The target is a bacterial DNA helicase, possibly a single domain of it.

Target sequence: MSHYLISIEPEFLPQYDELPKDIKKKFKKQITLLKENPKHPSLKIHRLEGSDYWEFYVDDFYRCVFKQEGTIYKLYFVGTHKIIDRFR

Starting nanobody, numbered sequentially along the chain: QVQLVESGGGLVQAGGSLRLSCAASGITSDNYVNGWYRQAPGKERELVAGISRDESARYYADSVKGRFTISRDNAKNTVYLQMNSLKPEDTAVYYCAALVLDSGIEVYWGQGTQVTVSS

A model of the two together, with the target as the first chain:
Amino acid sequence: MSHYLISIEPEFLPQYDELPKDIKKKFKKQITLLKENPKHPSLKIHRLEGSDYWEFYVDDFYRCVFKQEGTIYKLYFVGTHKIIDRFR
Amino acid sequence: QVQLVESGGGLVQAGGSLRLSCAASGITSDNYVNGWYRQAPGKERELVAGISRDESARYYADSVKGRFTISRDNAKNTVYLQMNSLKPEDTAVYYCAALVLDSGIEVYWGQGTQVTVSS
């Protein structure tokens, strides 16, 4: 099984802090899946239309925006899909 | 086991300076971000500053920009918060934190160090 590295920046801290408790739980699970099995169906990884950014699902309403650089997933933003639209 | 130990708090007059230290041990991942948080009595804990492991990126809350500086010494696994031009509203317990990407995301907290700024 391939393991991917995940990179975050300090700007991510306030975004994570603002997530509801239940969403933090789901995000933690999705991060584990991303590292161990990025093809897991619950992640629903896809490219954001018109950009070099990708997203994975935290749940039906929350998304995380990232770029893949080799075996590194660099996370840029986590929040509702309306806020994520700024990356298009 | 991850441990974070803060030091350097105390009583200081308005306009003064303090330097907080956070010694970290037990972090085995290369993927983590450090932050300083503070909590005044009756208030929610708030993020004050953050720093990447390689020191290439820093974050500051608007209320402290230009007055506080976060830094780290990777050889000592220690994170610092230089606090200048202190105001009574900076009075709080300051907590060191690490957001670690090990088998998911874990957040570790220190015990806190009190900063009191008198007018």
């Amino acid at each position: 099984m391939s393991h991917y590295l995940i990179s975050i920046e300090p700007e991510f801290l306030p975004q994570y802090d603002e997530l509801p408790k239940d969403i933090k739980k789901k995000f933690k699970k999705q991060i584990t899946l991303l590292k161990e099995n990025p093809k897991h169906p619950s992640l629903k990884i896809h490219r954001l239309e018109g950009s070099d950014y990708w997203e994975f699902y935290v749940d039906d309403f929350y998304r995380c925006v990232f770029k893949q650089e080799g075996t590194i997933y660099k996370l840029y933003f986590v929040g509702t899909h309306k806020i994520i639209d700024r990356f298009r | 086991q991850v441990q974070l130990v803060e030091s350097g708090g105390g009583l200081v007059q308005a306009g003064g300076s303090l330097r907080l230290s956070c010694a970290a041990s037990g972090i085995t991942s290369d993927n983590y971000v450090n932050g300083w948080y503070r909590q005044a009595p009756g208030k929610e804990r708030e993020l004050v500053a953050g720093i990447s492991r390689d020191e290439s990126a820093r974050y500051y809350a608007d209320s402290v920009k230009g007055r506080f500086t976060i830094s780290r010494d990777n050889a000592k696994n220690t994170v610092y918060l230089q606090m200048n031009s202190l105001k009574p509203e900076d009075t709080a317990v300051y907590y060191c934190a690490a957001l670690v990407l090990d088998s998911g995301i874990e957040v570790y907290w220190g015990q806190g160090t009190q900063v009191t700024v008198s007018s």

All structures and binding outcomes here are computed, and none rests on a measurement.

## Design 1: N34F+G104D

In the starting nanobody, the initial baseline, Asn34 (CDR1) grazes target Leu13, and Gly104 (CDR3) grazes target Lys28, Ile31 and Thr32. Predicted binding is essentially unchanged, so neither edit is kept. Phe34 remains marginal, while Asp104 forms a salt bridge with target Lys28 and binder Val107 reaches target Asp17. Binder Asp102 and Ser103 lose their backbone hydrogen bonds to target Lys35 and Thr32, which may cancel the gains.

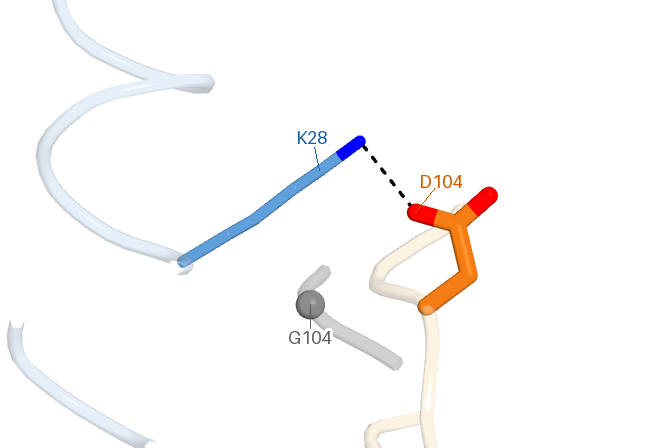
G104D near target Lys28, with the old binder laid onto the new pose (old side chain gray, new one orange, target residues blue). These views use one predicted model apiece and draw its polar contacts as dashes; only those that persist from model to model count as bonds in the text.

## Design 2: S52V+A57K

Both edits fall in CDR2, where Ser52 brushes target Pro10 and Ala57 rests against it. Predicted affinity decreases. No reliable pose emerges, so the cause is uncertain, but larger side chains may crowd the proline.

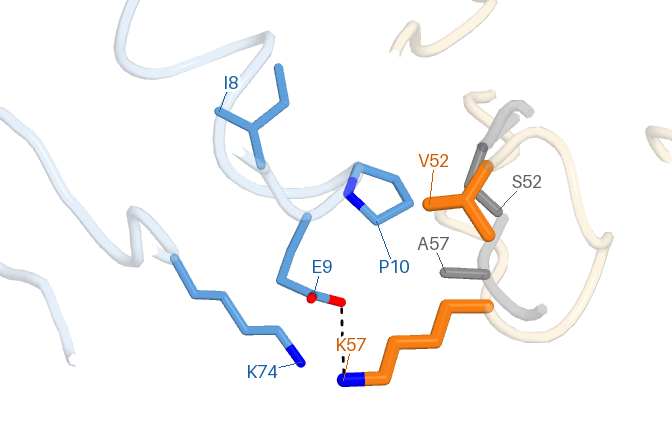
S52V+A57K with target Ile8, Glu9, Pro10 and Lys74.

## Design 3: A57I+G104M

Binder Ala57 sits on target Pro10, and binder Gly104 lies lightly along the target helix bearing Lys28, Ile31 and Thr32. This design is far inferior by the score and cannot be placed with confidence. Both edits add bulk where there may be little room, and either could be responsible.

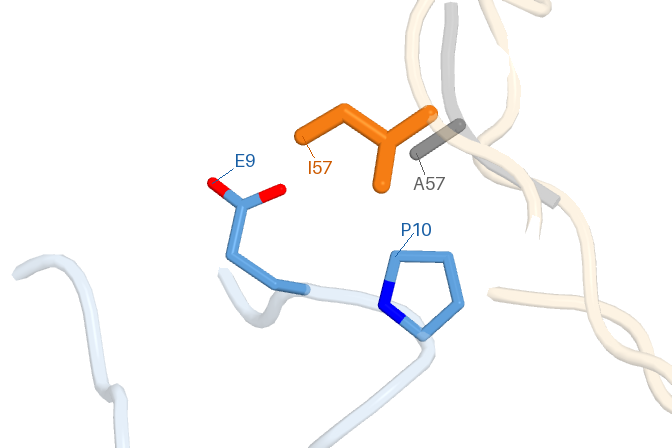
A57I with target Glu9 and Pro10.

## Design 4: V33A+I105Q

Val33 (CDR1) contacts target Ile8, Pro10 and Leu13, while Ile105 (CDR3) nestles against target Tyr16, Phe27 and Ile31. Predicted binding is reduced, and the pose is uncertain. Both target patches are hydrophobic, so shrinking one partner and making the other polar probably weakens the packing.

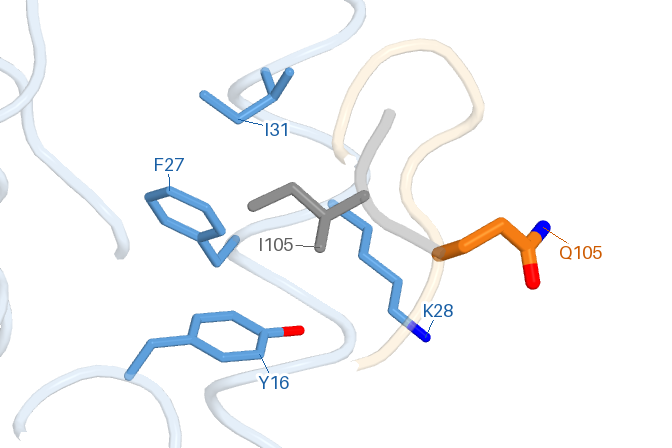
I105Q with target Tyr16, Phe27, Lys28 and Ile31.

## Design 5: N31I+Y59E

Asn31 (CDR1) hydrogen-bonds to the backbone of target Ile6, and Tyr59 (CDR2) lies across target Pro10, Glu11 and Pro14. Predicted affinity decreases sharply, leaving no dependable pose. Glu59 could be repelled by target Glu11, although this pair does not separate the two edits.

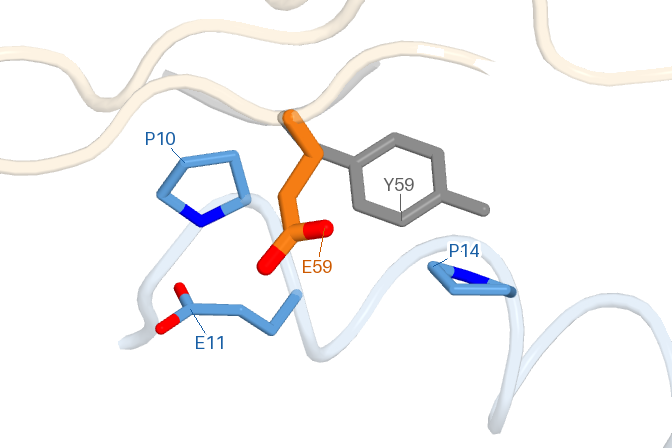
Y59E with target Pro10, Glu11 and Pro14, the variant laid onto the earlier design's pose.

## Design 6: V33Y+I105Y

Binder Val33 meets target Ile8, Pro10 and Leu13, and binder Ile105 meets target Tyr16, Phe27 and Ile31. With tyrosine at both positions, predicted binding is greatly reduced. The placement is unresolved, but a large, rigid ring may not fit one or both sites.

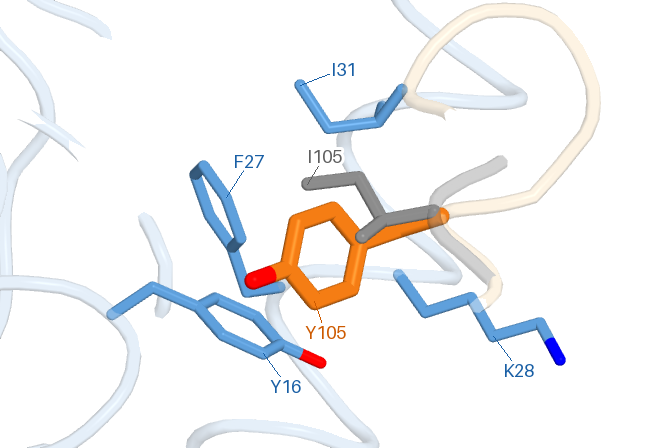
I105Y with target Tyr16, Phe27, Lys28 and Ile31, the variant laid onto the earlier design's pose.

## Design 7: S103W

Ser103 (CDR3) makes a backbone hydrogen bond with target Thr32. The design is about level with the baseline by the score and is not carried forward. Trp103 loses that bond and only skims target Thr32 and Lys35, while binder Ile105 gains a backbone hydrogen bond with target Lys28. Position 103 probably lies at the rim, where bulk matters little.

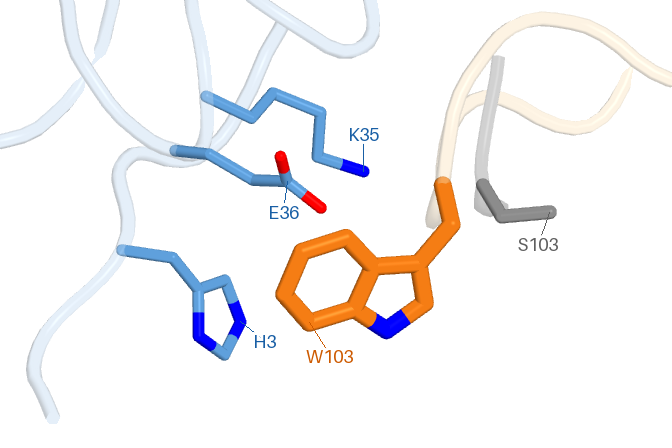
S103W with target His3, Lys35 and Glu36.

## Design 8: G35D+V107Y

Gly35 (CDR1) makes only faint contact with target Leu13, and Val107 (CDR3) leans on target Tyr16. The result is much inferior by the score, with no trustworthy pose. Asp35 may push a charged side chain into a tight hydrophobic space, and Tyr107 may be too large for its site.

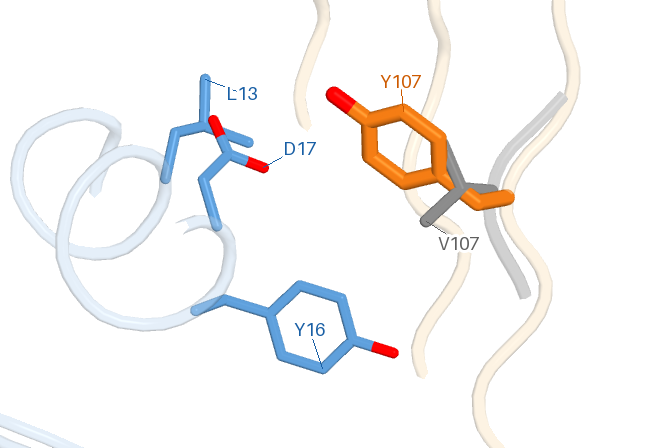
V107Y with target Leu13, Tyr16 and Asp17, the variant laid onto the earlier design's pose.

## Design 9: G35I

Here binder Gly35, at the edge of contact with target Leu13, is edited alone. Predicted affinity decreases steeply, and no clear pose is found. Even a hydrophobic side chain is costly, which suggests that glycine leaves needed room for the target's leucine or for the nanobody's own fold.

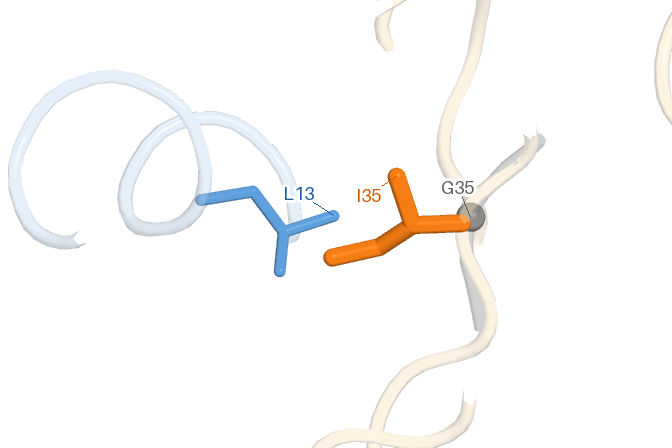
G35I with target Leu13, the variant laid onto the earlier design's pose.

## Design 10: Y59R

Binder Tyr59 covers Pro10, Glu11 and Pro14 at the start of a target helix. Predicted binding is improved, and this design becomes the baseline. Arg59 packs against target Pro10 alone, binder Leu101 leaves target Ile8, and binder Ser103 loses its bond to target Thr32. These contacts do not explain the gain. A positive charge near target Glu9 and Glu11 may help, which would also fit the loss with Glu59, but no salt bridge is modelled.

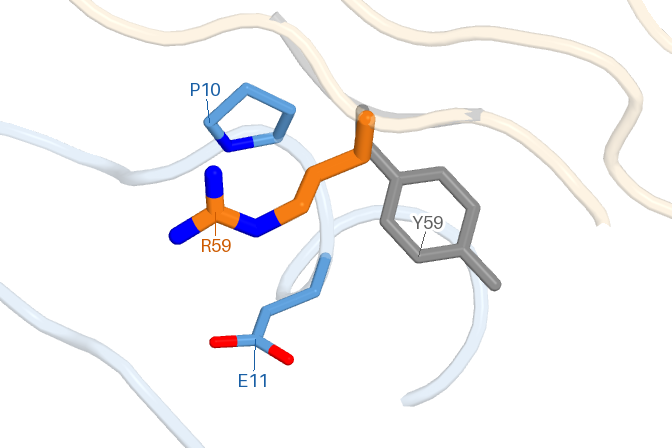
Y59R with target Pro10 and Glu11, the old binder laid onto the new pose.

## Design 11: V33K+E106N

Binder Val33 touches target Ile8, Pro10 and Leu13, and Glu106 (CDR3) forms a salt bridge with target Lys28. Against the baseline, predicted binding is severely reduced, and the pose is unreliable. Lys33 would bring charge to a hydrophobic patch and Asn106 cannot form the salt bridge, so either edit could account for the loss.

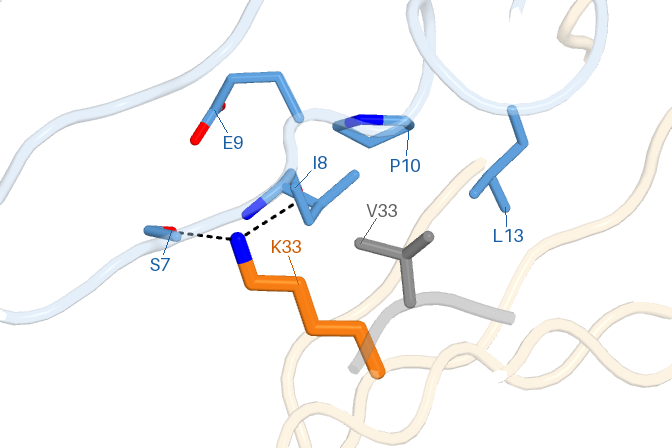
V33K with target Ser7, Ile8, Glu9, Pro10 and Leu13.

## Design 12: N31I+A57S

Binder Asn31 bonds to the backbone of target Ile6, and binder Ala57 abuts target Pro10. Predicted affinity increases, and both edits join Y59R in the baseline.

Binder Ile31 trades the hydrogen bond for hydrophobic contact with Ile6 and Ile8 on the target's strand. Binder Ser57 stays small enough to sit on Pro10 and adds a hydrogen bond to Glu9 in the target's adjoining loop. Binder Leu101 also picks up target Ile31 and Lys35. Either edit may contribute, and the tolerance of N31I here points to Y59E as the likelier problem in design 5.

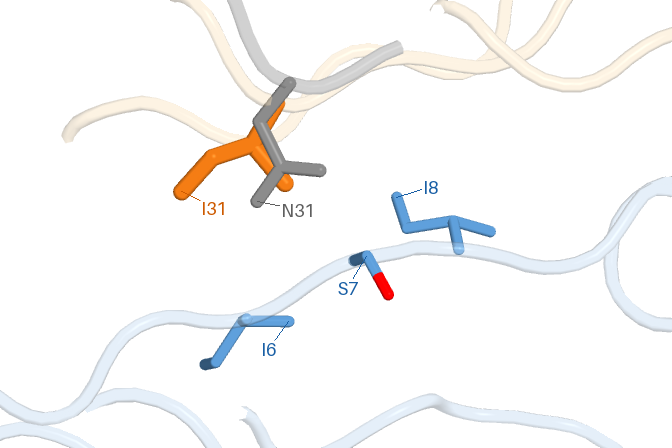
N31I with target Ile6, Ser7 and Ile8.

## Design 13: L101I+V107I

In CDR3, Leu101 contacts target Ile6, Ile31 and Lys35, while Val107 contacts target Leu13 and Tyr16. The pair is superior by the score, and both edits enter the baseline. Binder Ile101 now lies between target Ile8 and Ile31, and binder Ile107 keeps Leu13 and Tyr16 while extending to target Asp17. These modest changes in shape probably refine the hydrophobic fit, though their separate effects are unknown.

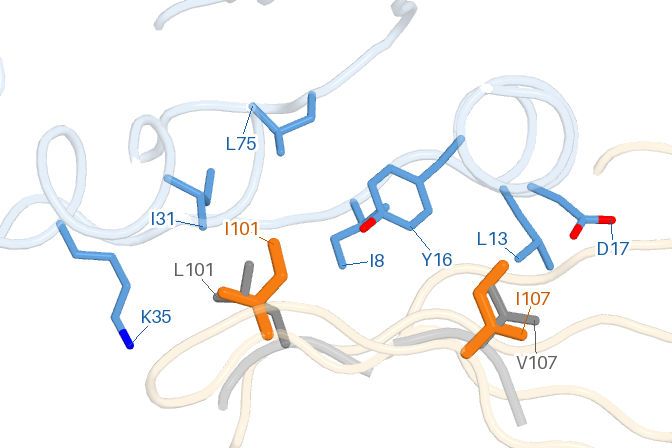
L101I+V107I with target Ile8, Leu13, Tyr16, Asp17, Ile31, Lys35 and Leu75.

## Design 14: G35M+E106Y

Binder Gly35 just reaches target Leu13, and binder Glu106 pairs with the charge of target Lys28. Predicted affinity decreases by a wide margin, and no convincing pose remains. Methionine probably meets the same lack of space as aspartate and isoleucine at position 35, and losing the salt bridge may add to the cost.

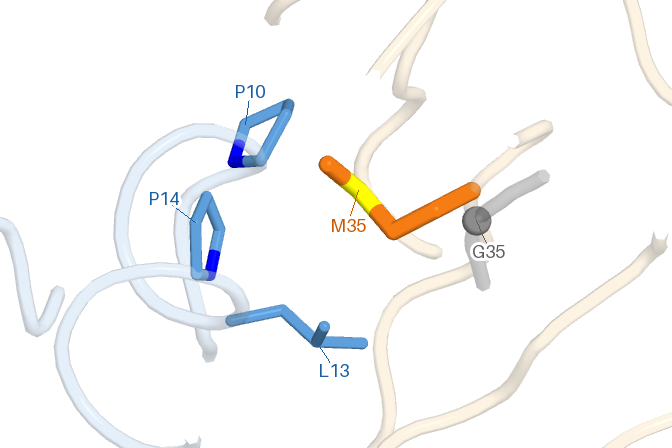
G35M with target Pro10, Leu13 and Pro14.

## Design 15: V33A+I101L

Binder Val33 rests on target Ile8 and Pro10, and binder Ile101 on target Ile8 and Ile31. Predicted binding is strongly reduced. Ala33 now packs only against target Leu13, and Leu101 only against target Ile6. Binder Ile31 loses target Ile6 and Ile8, and binder Tyr37 loses target Leu13.

New contacts form between binder Tyr32 and target Ile8, binder Ile105 and target Tyr16 (a backbone hydrogen bond), and binder Glu106 and target Lys28. They apparently cannot offset the loosened cluster around target Ile8.

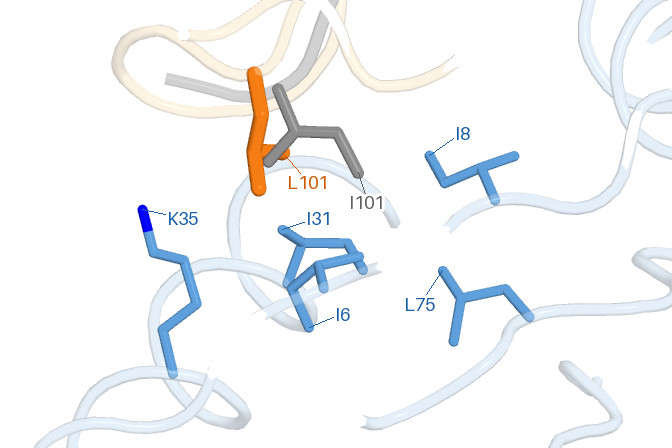
I101L with target Ile6, Ile8, Ile31, Lys35 and Leu75.

## Design 16: S103Y

In the current baseline, binder Ser103 again has its backbone hydrogen bond with target Thr32. Predicted binding is effectively unchanged, and the edit is left out. Tyr103 preserves the bond, and binder Trp109 gains contact with target Asp17. As with tryptophan, the side chain at position 103 seems to contribute little.

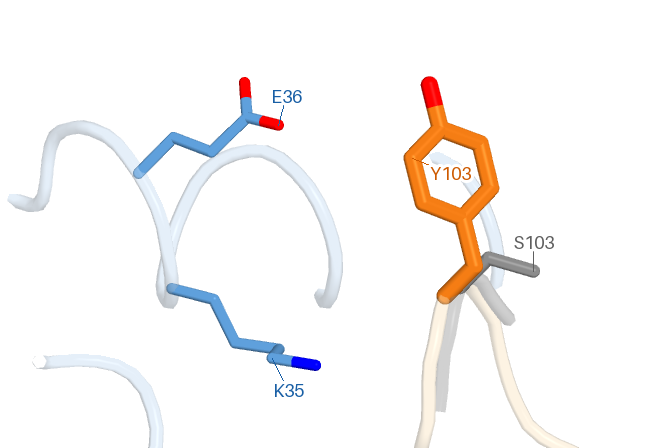
S103Y with target Lys35 and Glu36.

## The resulting nanobody

The best design overall is design 13, which carries N31I+A57S+Y59R+L101I+V107I. Its predicted binding is greatly improved over the start, and its interface is modelled with confidence.

Final sequence: QVQLVESGGGLVQAGGSLRLSCAASGITSDIYVNGWYRQAPGKERELVAGISRDESSRRYADSVKGRFTISRDNAKNTVYLQMNSLKPEDTAVYYCAALVIDSGIEIYWGQGTQVTVSS

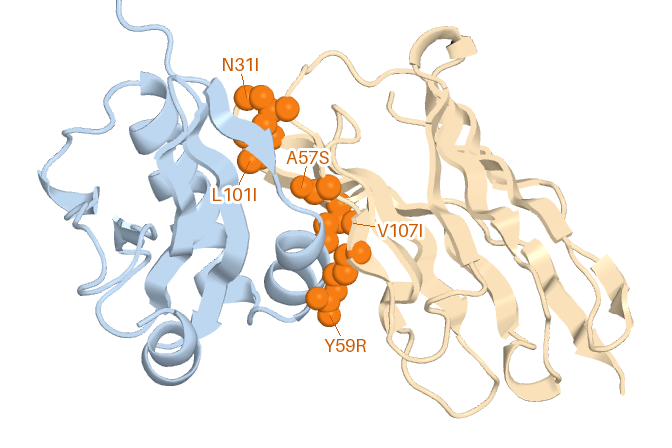
The whole final complex, with the target pale blue, the binder pale orange and the side chains that differ from the start as orange spheres.

## What the target wants from a binder

The predictions favor a core of medium-sized aliphatic side chains. Binder Ile31, Val33 and Ile101 gather around target Ile8. Binder Leu99, Ile105 and Ile107 surround target Tyr16, also reaching target Phe12, Leu13 and Phe27. From the framework, Tyr37 and Leu47 cover target Leu13 and Pro14.

Around this core, the favored design has a small hydrogen-bonding residue at binder position 57, facing target Glu9, and arginine at position 59, against target Pro10 and Glu11. Salt bridges join binder Glu106 to target Lys28 and binder Arg45 to target Asp17. Binder Asp102 and Ser103 make backbone hydrogen bonds with target Lys35 and Thr32, and position 103 accepts aromatic rings without predicted benefit.

The clearest predicted preference is to keep binder Gly35. On the weaker evidence of paired edits, the predictions also argue against replacing binder Val33 or Glu106, and against bulk at binder position 57, negative charge at 59, glutamine at 105, and tyrosine at 105 or 107.